The target is a type II toxin-antitoxin system RelE/ParE family toxin from Streptomyces.

Target sequence: MTEEEPWAVRLSPQAAKTLAELPGPARETVRDVLDIAVRSPWGWPQWNAGDPEGQDVRAASVGQLSVVYVVNRLTRRLSVLGIVWLG

Starting binder: SEEEEKDLKALKELLKEVKAAAEEGVSALKKVLKRHKKFLEKQFPSIEMKFLWALVKKGDVDKAKKAFEQLVDLKEAIVNPEEYMEDYLKNQ

Co-folded model of the target and the binder:
Amino acid sequence: MTEEEPWAVRLSPQAAKTLAELPGPARETVRDVLDIAVRSPWGWPQWNAGDPEGQDVRAASVGQLSVVYVVNRLTRRLSVLGIVWLG
Amino acid sequence: SEEEEKDLKALKELLKEVKAAAEEGVSALKKVLKRHKKFLEKQFPSIEMKFLWALVKKGDVDKAKKAFEQLVDLKEAIVNPEEYMEDYLKNQ
């Protein structure tokens, strides 16, 4: 009947800058984890389990890379709050 | 929330301290970050803190400073999420 639409992704200006500065493999990883997130917004773990108000703040983490986004149900968007690269 | 804003302000003040300490060298940077270890480990997940401490232990002052700045910027984005500007994706 209705096809499930993938969620749209927006980047903060800081996240966009970080993405542009990442090594190529890390940038490809960002794409890969976001491809999963747009089909399963709460599939990645909560960013900080100690934050009781942060249930919609998720972290798609692979090694030293974390893509942290918030799920916005009203606009059906994942808003990438930041990309943390600790490598 | 008021508690989150208070913590964010403390993190921003600490970032200024970290930047100043980084100008002085690795010993100063380690001292500032170690002094606030318990506070920092409450603010960020243990995995990210583990990587930050590894950078500090390695003595890579510039990377440790940049890593901490990334974490503080992320905290600000979480506390004040209304500044998103650009659609990303698949076609970029």

All structures and binding outcomes here are computed by a model rather than measured.

## Mutant 1: F44N/Q70R

The binder's loop residue F44 grazes target N48, while Q70 in helix 4 hydrogen-bonds to the backbone of target W85. What does F44N/Q70R do?

It is predicted to weaken binding greatly, so the starting design remains the parent. The model cannot place the mutant reliably, leaving no new contacts to read. Losing the W85 bond is a plausible cause, but the two swaps cannot be separated.

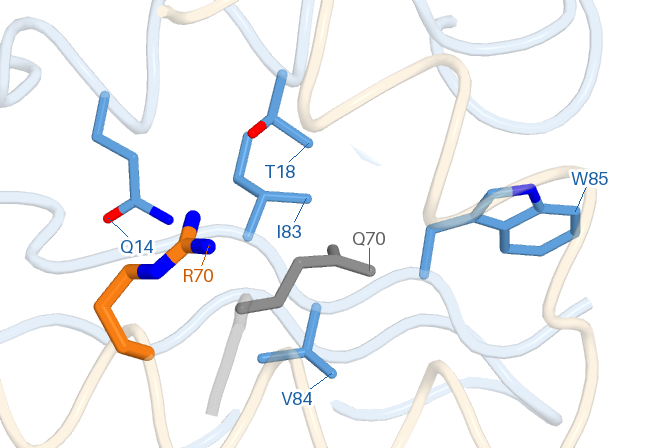
Q70R laid onto the parent's pose near target Q14, T18 and W85, with the old side chain gray, the new one orange and target residues blue. These views use one predicted model apiece and draw its polar contacts as dashes; some don't hold up in repeat predictions, and the text doesn't count them.

## Mutant 2: P45S/Y88A

Binder loop residue P45 rests on target W47. Y88 in helix 4 lies against target V9, L11, L19 and L34 and shares a backbone hydrogen bond with V9. How does P45S/Y88A fare?

By the model, it is less likely to bind, and its pose is uncertain. Both swaps remove nonpolar surface, which may explain the loss. Neither is kept.

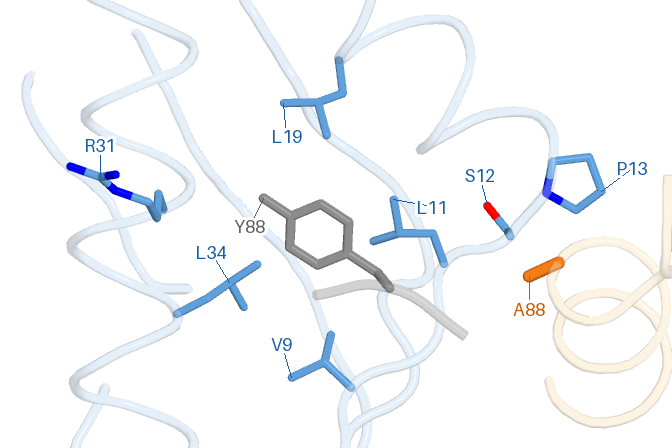
Y88A laid onto the parent's pose, with target V9, L11, L19 and L34.

## Mutant 3: L74I

L74 in the binder's helix 4 sits among target W47, V68 and L81. Does moving its branch point with L74I matter?

Predicted binding is about the same, and the parent stays. Isoleucine keeps target W47 and V68 and trades L81 for G82, suggesting that this hydrophobic patch accepts either shape.

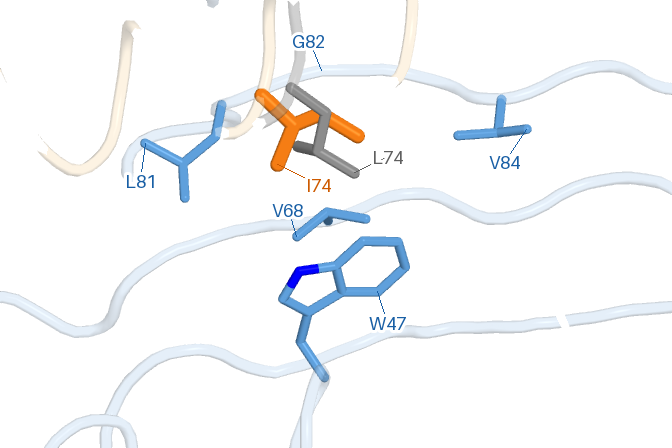
L74I beside target W47, V68, L81 and G82.

## Mutant 4: A77L

Binder A77, also in helix 4, touches target L81. What follows from the larger side chain of A77L?

The swap is expected to reduce affinity and is dropped. Leucine may crowd a close approach between helix and target, but there is no reliable pose to confirm this.

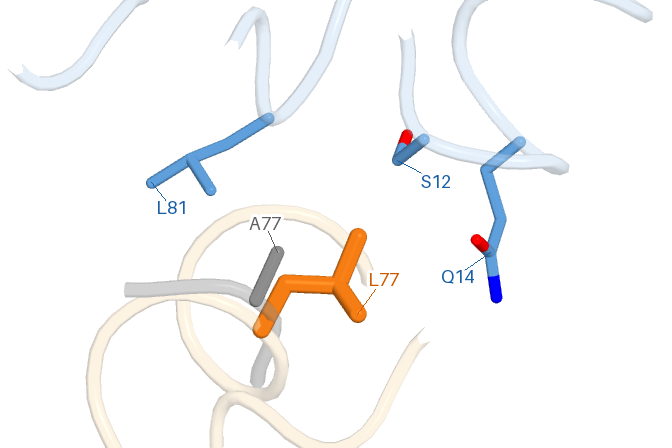
A77L with target S12, Q14 and L81.

## Mutant 5: K63L/A67L

In the binder's helix 4, K63 just reaches target G87 and A67 just reaches target L86. What does K63L/A67L change?

Expected affinity hardly moves, so the parent stands. Binder L67 now packs against target L86, and L63 grazes it. Meanwhile binder E48 loses its hydrogen bond to target S66, and binder F51 leaves target G63 and Q64, so gains and losses may cancel.

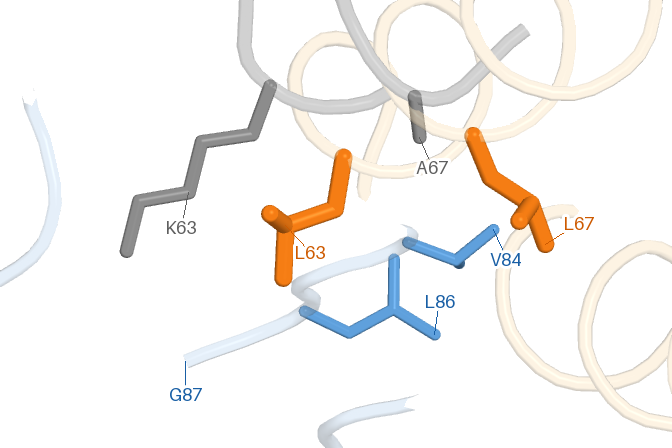
K63L and A67L near target V84, L86 and G87.

## Mutant 6: I47K/P81Y

Neither I47 in the binder's helix 3 nor P81 in helix 4 touches the target consistently. Does I47K/P81Y make a difference?

The mutant is predicted to bind much more tightly and becomes the parent. The pose shifts: binder Y81 lies on target V70, K47 skims target S61, G63 and S66, and binder L55 meets target L86, while bonds to target R10 and L11 are lost. Replacing proline may regularize the helix as well as add an aromatic contact, though neither swap is tested alone.

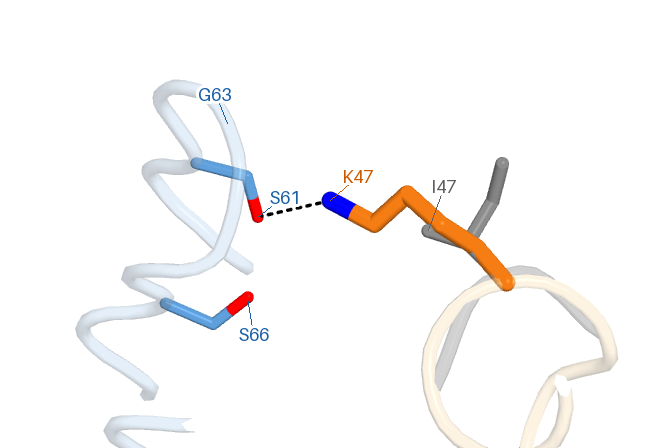
I47K beside target S61, G63 and S66.

## Mutant 7: E48M/E82K

Binder E48 in helix 3 touches target W47 and L86 and hydrogen-bonds to S66. Binder E82 in helix 4 sits near the like charges of target D51 and E53. What comes of E48M/E82K?

The pair is computed to be roughly neutral and is not kept. M48 retains the packing, and K82 forms a salt bridge with target D51. The lost hydrogen bond may offset the better charge pairing, or both may matter little.

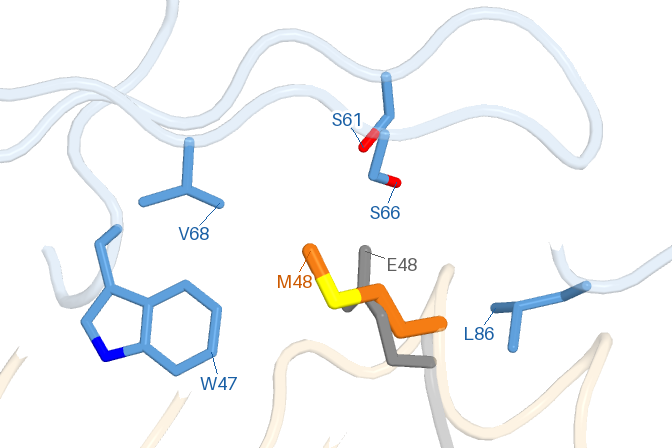
E48M with target W47, S61, S66 and L86.

## Mutant 8: A67S

Binder A67 makes only glancing contact with target L86. What happens when A67S adds a hydroxyl?

The swap is predicted to weaken binding, so alanine stays. Serine finds no steady partner, and binder F51, L55 and L71 lose contacts with target G63, L86 and V84, respectively. An unpaired polar group may suit these nonpolar surroundings poorly.

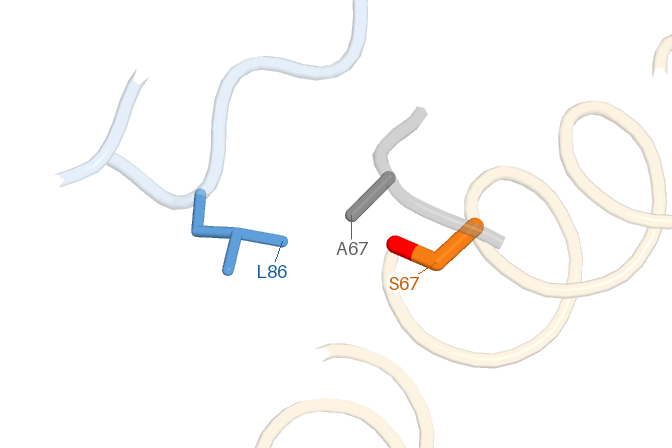
A67S next to target L86.

## Mutant 9: K63S/Q70T

Binder K63 brushes target G87, and binder Q70 bonds to the backbone of target W85. How does shortening both with K63S/Q70T turn out?

The model finds this mutant less likely to bind, and it is set aside. S63 has no lasting contact, while T70 only grazes target I83 and V84. Threonine is probably too short to reach the W85 backbone, although K63S may contribute.

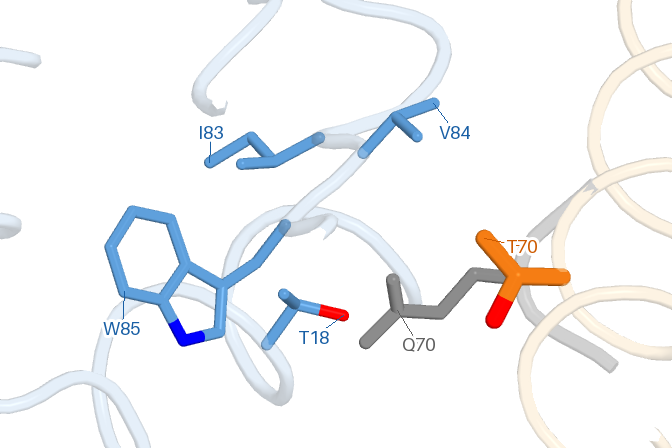
Q70T with target T18, I83, V84 and W85.

## Mutant 10: F51N/D73E

F51 in the binder's helix 3 covers target G63, Q64 and L86, while D73 in helix 4 has no regular partner. What is the effect of F51N/D73E?

It is expected to enhance affinity, and both swaps are carried forward. N51 hydrogen-bonds to the backbone of target G63 while still touching L86, and E73 just reaches target Q14. Binder K47 and E48 also gain hydrogen bonds to target S61. This polar network may explain the gain, but neither swap can be credited alone.

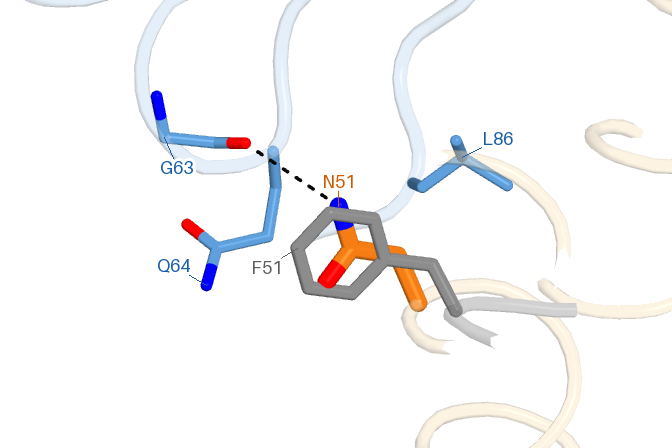
F51N against target G63, Q64 and L86.

## Mutant 11: L55S/Q70S

Binder L55 in helix 3 leans on target L86. Binder Q70 lies against target V84 while bonding to W85. What does L55S/Q70S do?

The mutant is predicted to bind far more weakly and is discarded. Neither serine holds a target contact, and the hydrogen bonds to target S61 disappear. Giving up a hydrophobic contact and a backbone bond together probably accounts for the drop.

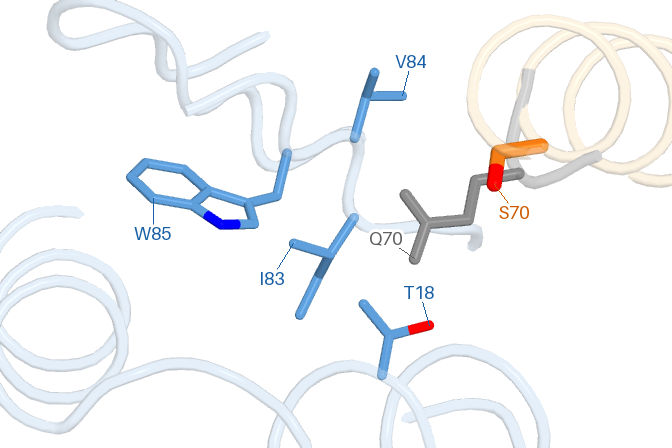
Q70S near target T18, I83, V84 and W85.

## Mutant 12: K66R/E86D

In the binder's helix 4, K66 forms a salt bridge with target E21, and E86 has no steady contact. Does the charge-preserving K66R/E86D alter binding?

The model predicts little change, and the parent stays. R66 keeps the bridge and hydrogen-bonds to target T18, but approaches the target's positive K17. D86 sits near the target's negative E53. These repulsions may balance the added bond.

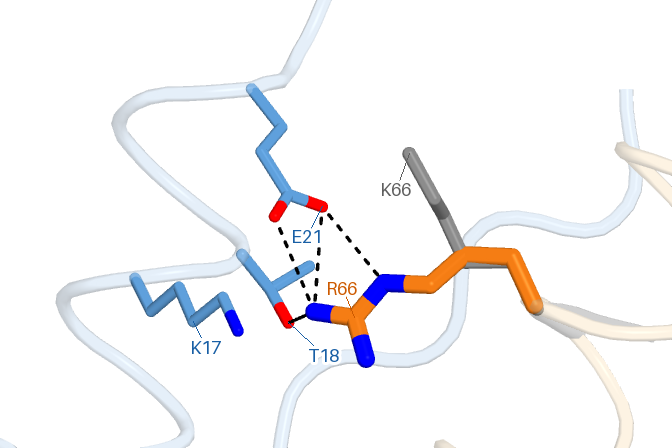
K66R with target K17, T18 and E21.

## Mutant 13: Q70Y

Binder Q70 touches target V84 and offers its amide to the W85 backbone. How does the aromatic swap Q70Y compare?

It is computed to be strongly unfavorable, so glutamine remains. Tyrosine packs against target Q14, I83 and V84 and hydrogen-bonds to T18 and the I83 backbone, yet the bonds to target W85 and S61 are gone. This single swap suggests that glutamine's particular geometry matters more than extra contact.

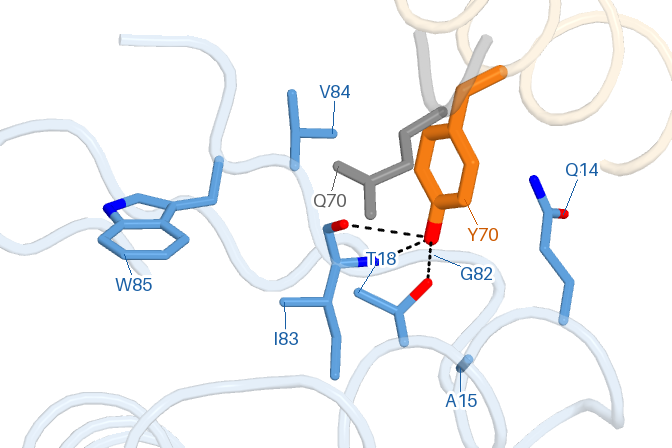
Q70Y among target Q14, T18, I83, V84 and W85.

## Mutant 14: K47L/L55S

Binder K47 lies along target S61 and bonds to its backbone, while binder L55 contacts target L86. What results from K47L/L55S?

The pair is expected to reduce affinity sharply and is not kept. Both new residues only graze those partners, and binder E48 loses contacts with target S61, S66 and L86. Leucine's side chain cannot hydrogen-bond and serine offers little nonpolar surface, so either swap could be responsible.

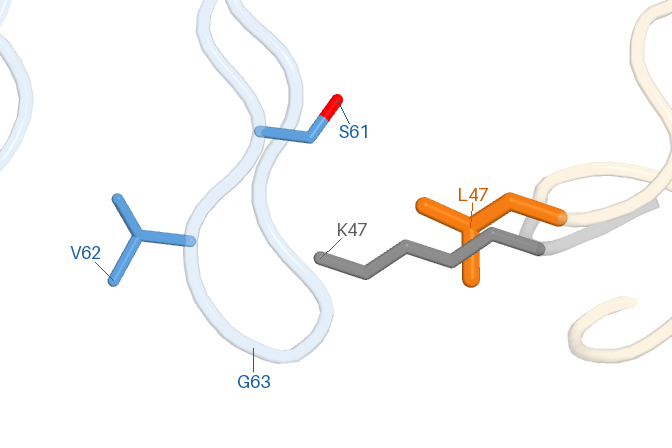
K47L beside target S61, V62 and G63.

## Mutant 15: Q70F/A77Y

Binder Q70 engages target V84 and W85, and binder A77 now lightly touches target L81. What happens when Q70F/A77Y puts rings at both positions?

By the model, binding becomes much less likely, and the parent stands. F70 meets target Q14, G82 and V84, and Y77 rests on target L81, but the pose shifts and the bonds to target W85 and S61 are lost. The result fits both Q70Y and A77L, so both swaps may hurt.

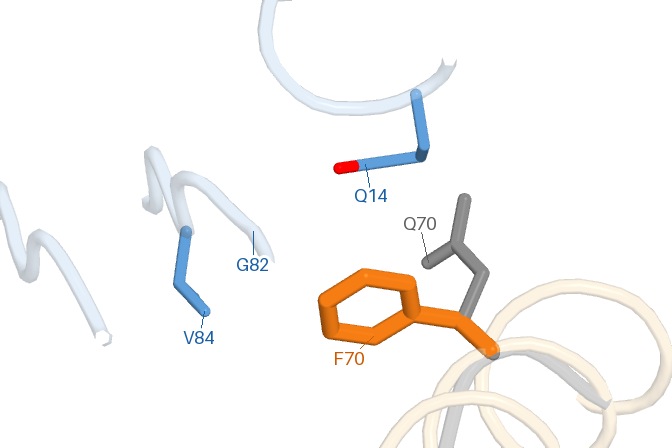
Q70F with target Q14, G82 and V84, the parent laid onto the new pose.

## Mutant 16: A67G

Binder A67 sits at the edge of contact with target V84, W85 and L86. What does removing its methyl group with A67G do?

The swap is predicted to strengthen binding, and this mutant becomes the parent. Glycine skims the same residues, so the contacts do not explain the gain.

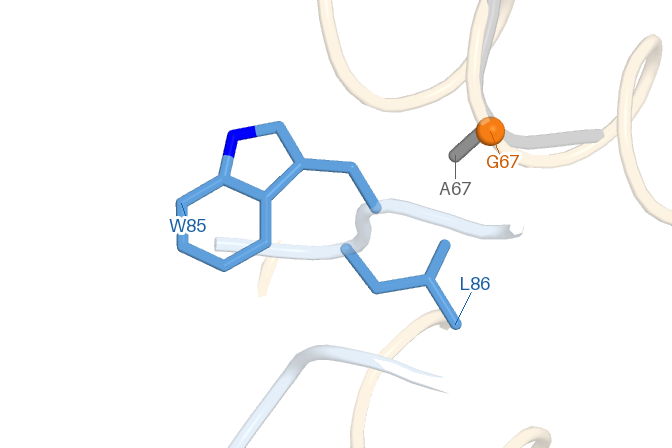
A67G beside target W85 and L86.

## Mutant 17: K47R/L71R

Binder K47 bonds to the backbone of target S61, and L71 in helix 4 rests on target V84. How does K47R/L71R fare?

It is predicted to bind more weakly and is dropped. R47 still touches target S61 but lacks the hydrogen bond, and R71 lies on target W47 instead of V84. Binder E48 also loses its bond to S61. Either arginine might be disturbing the fit around E48.

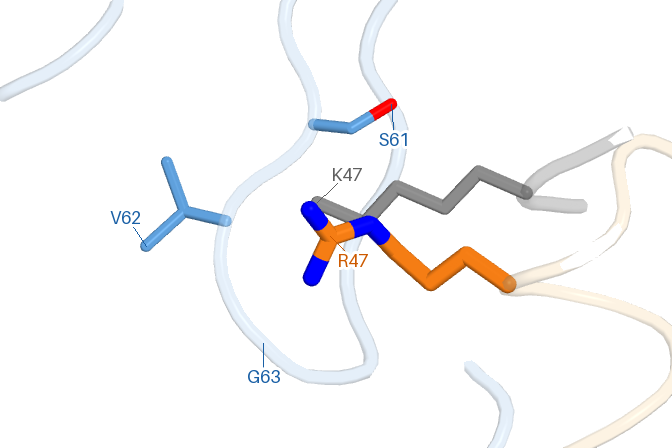
K47R with target S61, V62 and G63.

## Mutant 18: N51Y/Y88I

Binder N51 bonds to the backbone of target G63 and touches Q64 and L86. Binder Y88 now lies on target L74. What does N51Y/Y88I bring?

Computed binding is essentially unchanged, so the parent stays. Y51 covers the same target residues without the hydrogen bond, and I88 has no steady contact. Packing may substitute for the bond at position 51, and Y88 seems to matter little in this pose.

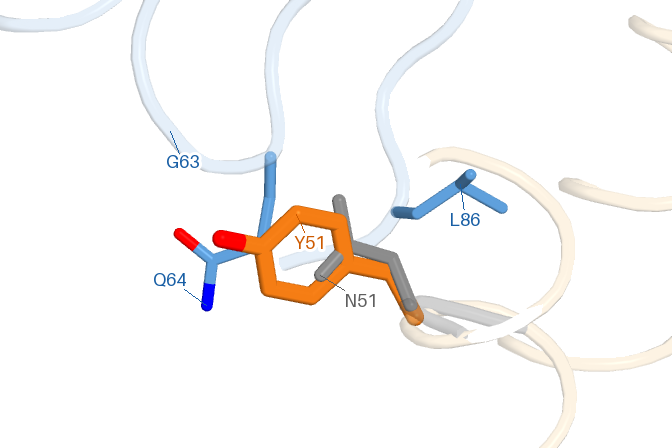
N51Y against target G63, Q64 and L86.

## Mutant 19: G67F

Binder G67 only skims target V84, W85 and L86. What happens when G67F places a ring there?

The swap is computed to be highly unfavorable, and glycine stays. Phenylalanine packs against target V84 and L86, but binder K47 and E48 lose their bonds to target S61. The ring may push the binder out of position, although size cannot be the whole story, since leucine is tolerated in K63L/A67L on an earlier parent.

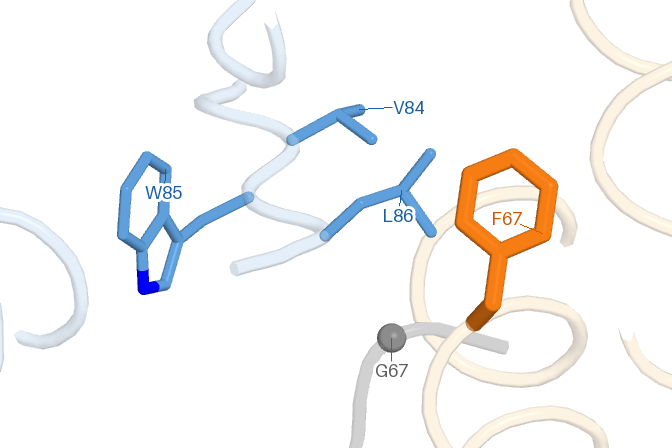
G67F with target V84, W85 and L86.

## The resulting design

The best design is mutant 16, which carries I47K/F51N/A67G/D73E/P81Y. It is predicted to bind much more tightly than the start, with a confidently modelled interface.

Final binder: SEEEEKDLKALKELLKEVKAAAEEGVSALKKVLKRHKKFLEKQFPSKEMKNLWALVKKGDVDKAKKGFEQLVELKEAIVNYEEYMEDYLKNQ

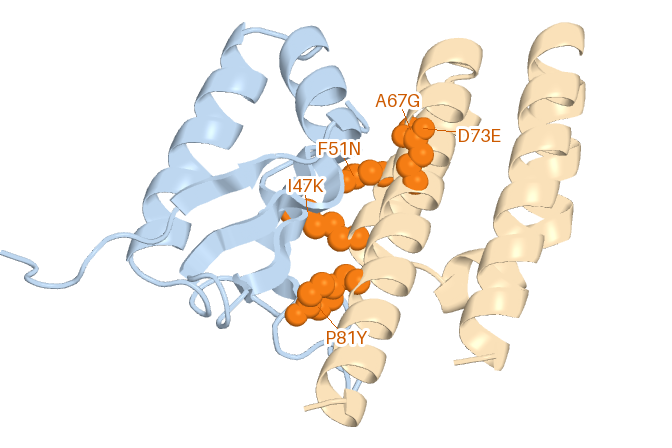
The final complex, with the target pale blue, the binder pale orange and the side chains that differ from the start as orange spheres.

The predictions favor a binder that combines nonpolar packing with hydrogen bonds to the target's backbone. The clearest preference is glutamine at binder position 70, bonded to target W85: every mutant replacing it is predicted to bind more weakly, though only Q70Y tests this alone. On helix 3, the favored arrangement has K47 and E48 bonding to target S61, with E48 also reaching S66. Binder position 51 appears to accept either asparagine or tyrosine against target G63.

For packing, the predictions favor binder L55 on target L86, L71 on target V84, leucine or isoleucine at 74 on target W47 and V68, and Y81 on target V70. The evidence for positions 55, 71 and 81 comes only from paired swaps. Glycine does best at binder position 67, and alanine is preferred at 77.

They argue against serine or phenylalanine at 67, bulky residues at 77 and, less certainly, polar residues at 55 or 71 and replacements for K47. Added bulk is not favored when its new contacts come at the cost of the hydrogen bonds to target W85 and S61.